# Designing a nanobody against an HTH gntR-type domain

The nanobody studied here covers a patch of helices and adjoining loops on an HTH gntR-type domain-containing protein from Streptomycetaceae. This surface mixes acidic, basic and nonpolar side chains. The starting binder reaches it mainly through CDR3, its third binding loop, with help from CDR2.

Target sequence: MTAEDLQPYQRIVRDVKDQIRLGRLKVNDKLPSTRELADHYGVAPGTVQRALAELRTEGVVYSHQGRGSFVRESALDAVADPTSQAIKRLEETVAELTERLERLEAGQNERR

Starting nanobody: ELQLVESGGGLVQAGGSLTVSCAASGFTFSDYVMGWSRQAPGKERELVAGIYRSGRANYADTVKGRFTISRDNAKNTLYLQMNSLKPEDTAMYYCARIHVLNIRRGDADYWGQGTQVTVSG

Residues are numbered sequentially along each chain, not by an antibody scheme. All structures and changes in binding are computed, and none has been checked by experiment. Each design is made from, and compared with, the parent sequence, meaning the best one so far.

Design 1. N102G and R104F replace an asparagine that hydrogen-bonds to target Q19 and rests against R24, and an arginine that pairs with target E36 beside the like-charged K30. Following these replacements, the binder is predicted to bind far more weakly. No reliable complex emerges, and this design alone cannot divide the loss between them.

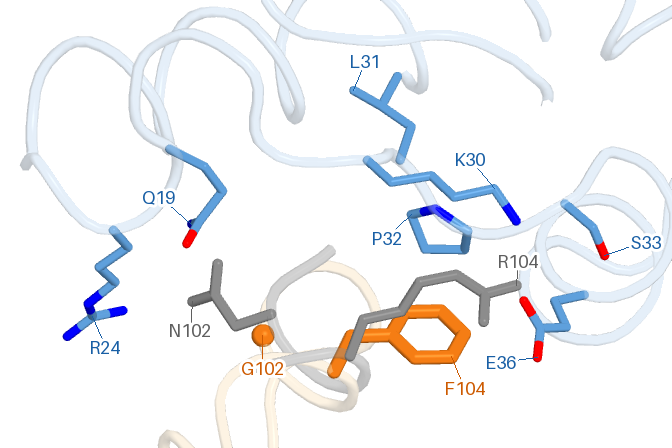
R104F and N102G are shown near target Q19, R24, K30 and E36, with old side chains gray, new ones orange and target residues blue. Throughout, dashed lines are the polar contacts of just the one model drawn; the text counts only contacts that most of the models share.

Design 2. N102G alone removes the side chain that meets target Q19 and R24. This binder is predicted to underperform the parent sequence. Its placement is uncertain, but glycine probably gives up a well-fitted polar contact and loosens the loop.

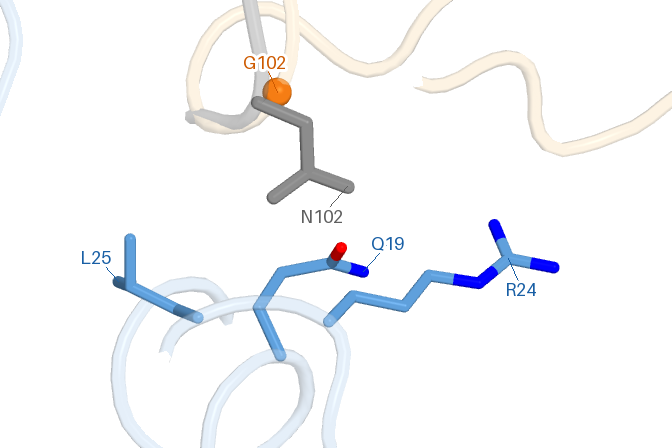
N102G is shown with target Q19, R24 and L25.

Design 3. D107L puts leucine at a position that makes a backbone hydrogen bond to target R24. The replacement is predicted to be roughly neutral for binding. Leucine only grazes R24, which suggests that neither the bond nor the negative charge is essential.

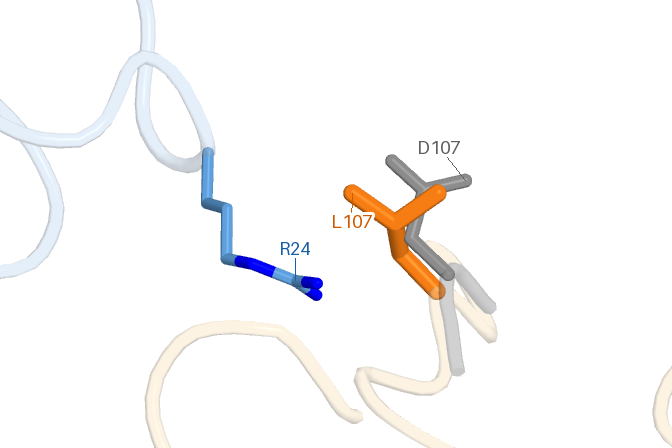
D107L is shown beside target R24.

Design 4. D31L, R56Y and N102Y alter residues that respectively brush target H40, sit near target R35, and engage target Q19 and R24. In this variant, predicted recognition is poorer than in the parent sequence. The model settles on no clear pose. Losing N102 is a plausible cause, given design 2, though the other replacements may contribute.

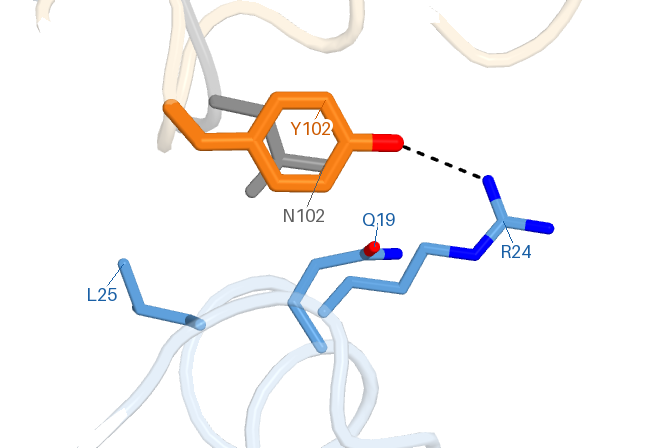
N102Y is shown with target Q19, R24 and L25.

Design 5. R56D reverses a charge near target R35, N102D makes the partner of target Q19 acidic, and I103T changes a residue with no lasting contact. For predicted binding, the combination is harmful. Acids might be expected to suit target R35 and R24, but without a dependable structure the loss remains unexplained.

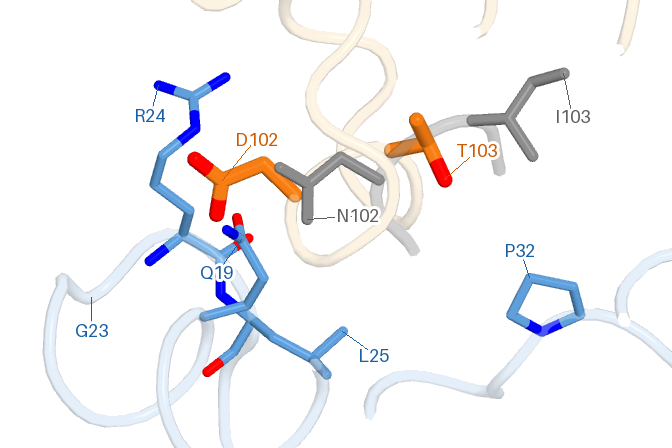
N102D and I103T are laid onto the earlier pose, near target Q19, R24 and P32.

Design 6. V100I enlarges a side chain lying against target H40 and Y41, while R104G removes the arginine at target K30 and E36. Following both replacements, the binder is expected to bind about as strongly as before. I100 keeps the same neighbors, and G104 makes no steady contact. Relief of repulsion from K30 may offset the lost salt bridge to E36.

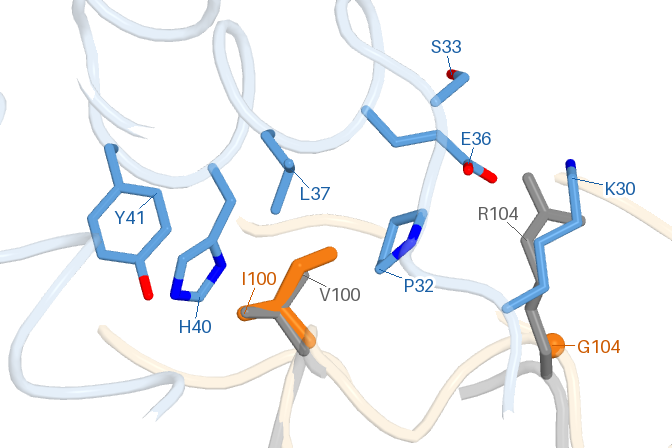
V100I and R104G are shown with target K30, E36, H40 and Y41.

Design 7. I98G removes a side chain with no steady target contact, and R104G again removes the arginine at target K30 and E36. The computed binder underperforms the parent sequence and has no well-defined pose. Since R104G is tolerated in design 6, I98 may support the shape of CDR3.

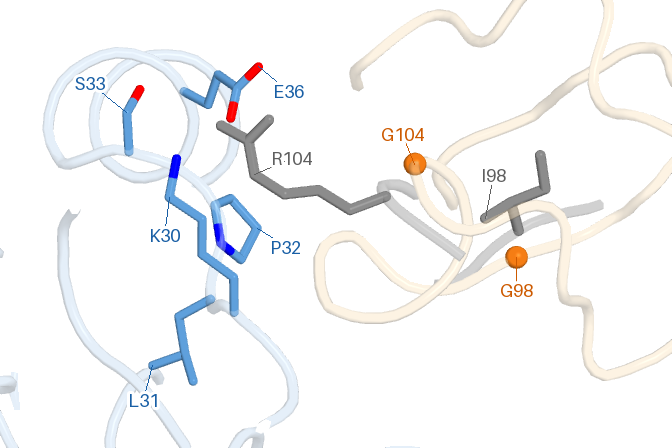
R104G and I98G are shown with target K30, P32 and E36.

Design 8. R56W replaces the arginine near target R35, and L101P replaces a leucine nestled among target D15, V16, Q19 and P32. The pair is predicted to be strongly detrimental. No trustworthy complex results. Proline could both reduce packing and distort the loop, although its effect is not separated from that of tryptophan.

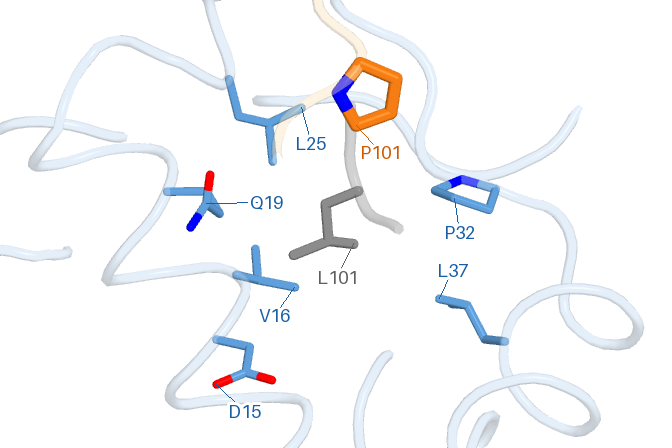
L101P is laid onto the earlier pose, near target D15, V16, Q19 and P32.

Design 9. Y52F removes the hydroxyl from a CDR2 tyrosine that leans on target E36 and hydrogen-bonds to it. In this variant, predicted recognition improves. F52 keeps the packing without the hydrogen bond, so the hydroxyl may cost more to strip of water than its bond repays. Y52F is the first replacement carried into the parent sequence.

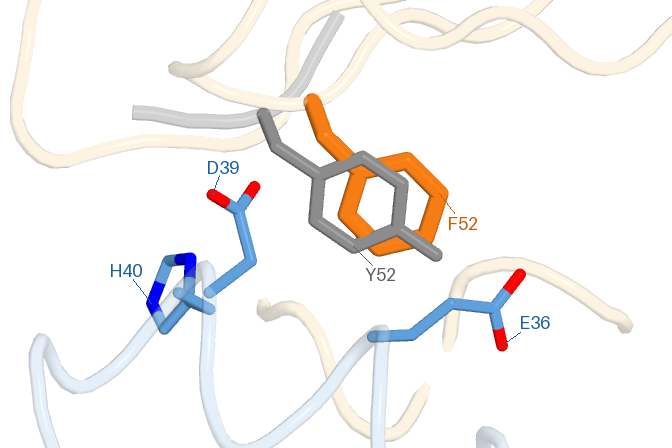
Y52F is shown with target E36, D39 and H40.

Design 10. F52Y restores the hydroxyl at target E36, S54T alters a serine hydrogen-bonded to target D39, and R105A removes an arginine that touches target K26 and forms a salt bridge with D29. For predicted binding, the set is very harmful. The pose is unresolved, but undoing design 9 and losing the salt bridge probably both contribute.

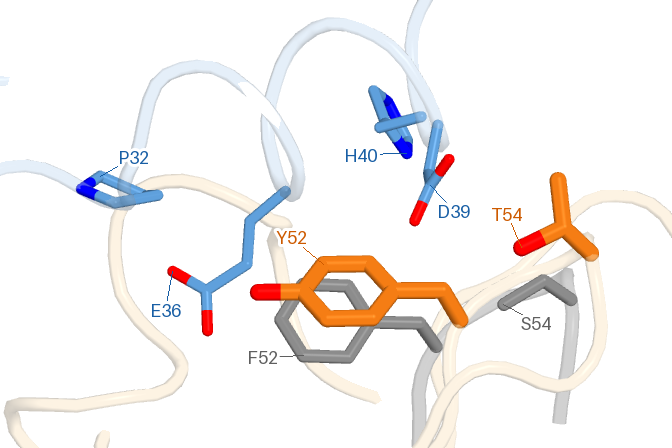
F52Y and S54T are shown with target P32, E36, D39 and H40.

Design 11. F52S removes the ring against target E36, and R105G removes the arginine at target K26 and D29. Following these replacements, modelled binding is far weaker. The binder cannot be placed reliably. Such small residues presumably supply neither the ring packing nor the charge pairing, though the two losses cannot be weighed separately.

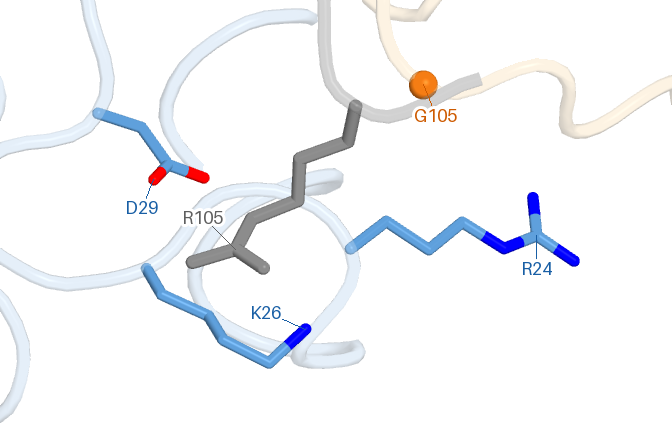
R105G is shown with target R24, K26 and D29.

Design 12. R56S and R104F replace arginines close to the positively charged target R35 and K30, while A108G trims a residue whose backbone bonds to target R24. This binder is predicted to outperform the parent sequence. F104 lies across target K30, L31 and P32, S56 has no steady contact, and G108 keeps the backbone bond. Target P32 now meets binder F52 in place of L101. Less repulsion and more nonpolar packing are likely reasons, although design 1 shows that R104F does not guarantee a gain. All three replacements are carried forward.

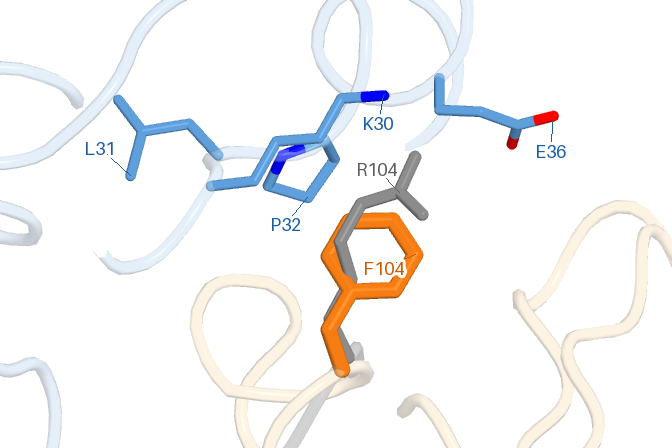
R104F is shown with target K30, L31, P32 and E36.

Design 13. F104G removes the ring covering target K30, L31 and P32. The replacement is predicted to be strongly detrimental. G104 has no lasting contact, and target P32 shifts from binder F52 back to L101. This single change points to the ring as a major support of the present interface.

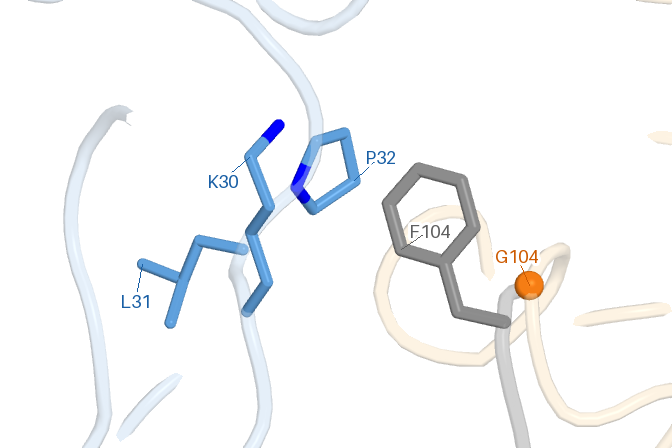
F104G is shown with target K30, L31 and P32.

Design 14. R53L replaces an arginine that rests on target H40 and bonds to its backbone, F104I replaces the ring over target K30 to P32, and D109L changes a residue skimming target R24. In this variant, predicted recognition is far poorer. No clear pose is found, but disturbing both the H40 contact and the ring packing could account for the loss.

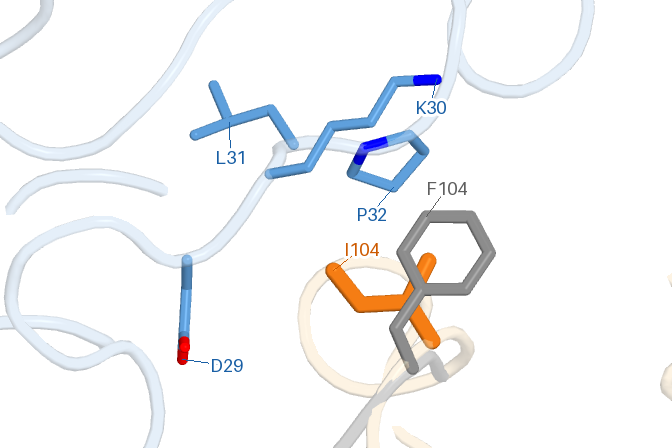
F104I is shown with target D29, K30, L31 and P32.

Design 15. S56Y enlarges a residue without a steady contact, L101K puts a charge where leucine meets target D15, V16 and Q19, and D109Q neutralizes a residue at the edge of target R24. For predicted binding, the combination is very harmful. The structure is uncertain. Burying lysine against V16 may be costly despite the nearby D15, but that replacement is not tested alone.

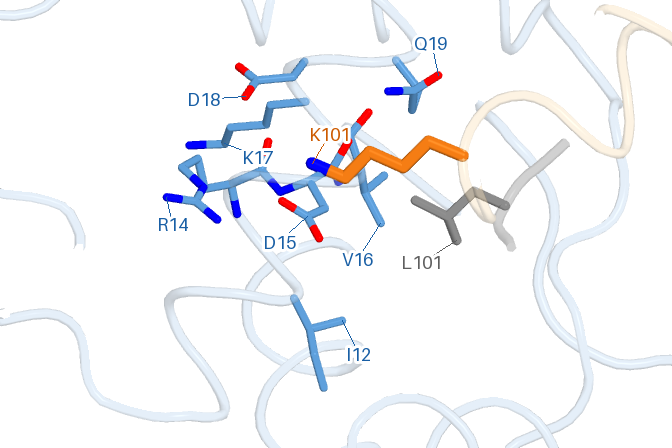
L101K is laid onto the earlier pose, near target D15, V16 and Q19.

Design 16. S54T alters a serine that now has no steady contact, and F104I again replaces the ring on target K30, L31 and P32. Following these replacements, the binder is expected to bind far more weakly. T54 gains contact with target D39, but I104 scarcely reaches K30, and binder F52 leaves P32. A branched side chain apparently cannot cover the surface that a flat ring spans, though S54T may share the blame.

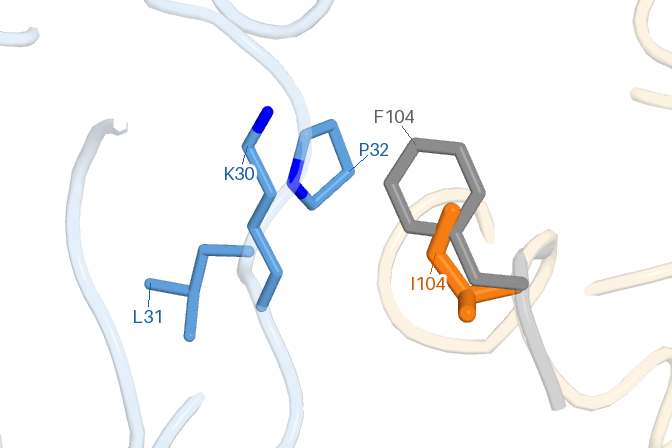
F104I is shown with target K30, L31 and P32.

Design 17. N102W places a large ring where asparagine meets target Q19 and R24. The computed binder falls far short of the parent sequence. W102 still bonds to Q19 and touches R24, and binder S54 and R105 gain contacts. However, binder F52, H99 and V100 lose their packing against target P32, D15 and L37, respectively. The added bulk seems to unseat other parts of the interface.

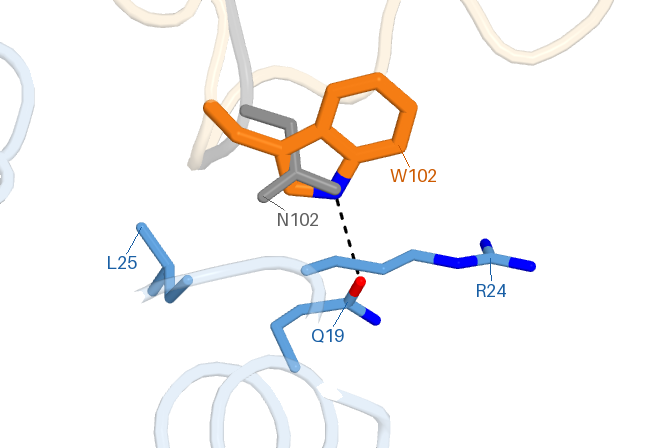
N102W is shown with target Q19, R24 and L25.

Design 18. L101Y enlarges the leucine at target D15, V16 and Q19, and I103V shortens a residue that grazes target P32. The pair is predicted to be detrimental. V103 still grazes P32, while Y101 additionally reaches target L25, L31, P32 and L37 and hydrogen-bonds to Y41. Yet binder V100 loses Y41, and target Q19 bonds to binder H99 instead of N102. Tyrosine may gain its contacts at its neighbors' expense.

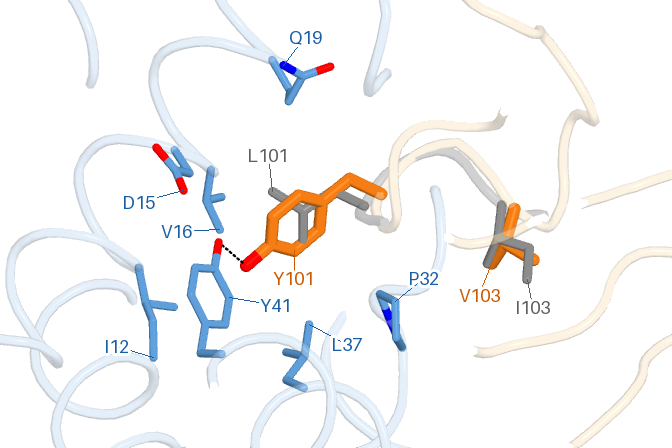
L101Y and I103V are shown with target D15, V16, Q19, P32, L37 and Y41.

Design 19. S54K adds a charge at a position without a steady contact, and L101I moves the branch point of the side chain at target D15, V16 and Q19. In this variant, predicted recognition improves. I101 keeps the same partners, K54 has no lasting one, and binder G108 loses its bond to target R24. The contacts do not clearly explain the gain, although repulsion between binder R105 and target K26 appears to ease. Both replacements are kept.

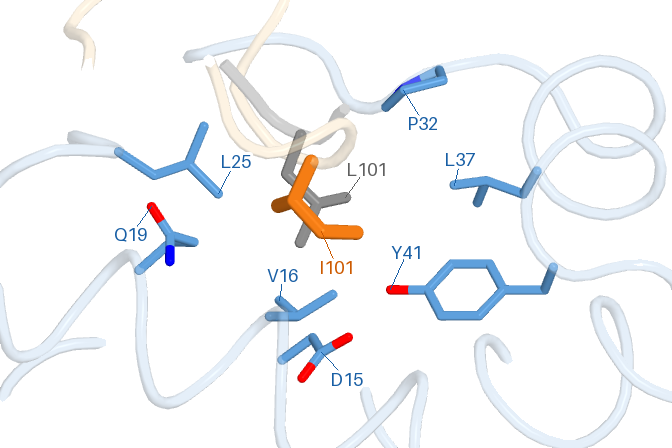
L101I is shown with target D15, V16, Q19 and their neighbors.

Design 19 is the best overall and is predicted to bind far better than the starting nanobody. It carries Y52F, S54K, R56S, L101I, R104F and A108G.

Final nanobody: ELQLVESGGGLVQAGGSLTVSCAASGFTFSDYVMGWSRQAPGKERELVAGIFRKGSANYADTVKGRFTISRDNAKNTLYLQMNSLKPEDTAMYYCARIHVINIFRGDGDYWGQGTQVTVSG

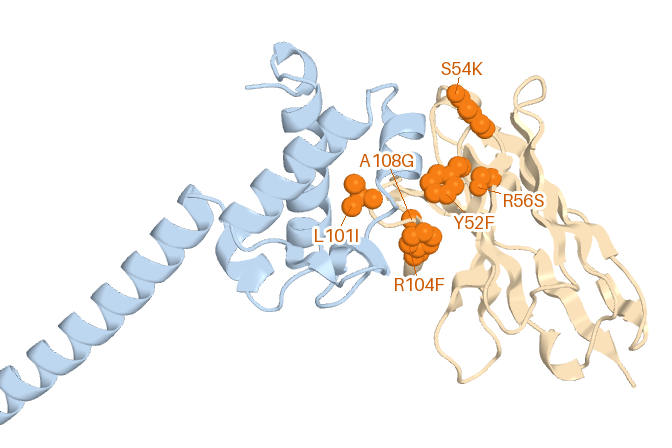
The whole final complex is shown with the target pale blue, the binder pale orange and the side chains that differ from the start as orange spheres.

Against this target, the predictions favor a closely fitted CDR3. Binder position 101 suits a medium-sized aliphatic residue against target D15, V16 and Q19, with H99 alongside it. Position 100 accepts valine or isoleucine against target H40 and Y41. Position 102 favors the compact, polar asparagine at target Q19 and R24, and position 104, in the final setting, favors phenylalanine across target K30 to P32. Around this core, the best design keeps F52 on target E36, R53 on target H40 and R105 paired with target D29, and it drops the arginines near target R35 and K30.

The predictions disfavor replacing N102 or removing the F104 ring. On the less direct evidence of combined replacements, they also disfavor proline, lysine or tyrosine at 101 and stripping the side chain from I98 or R105. Extra contacts from a bulkier residue are not favored when they come at the cost of neighboring ones.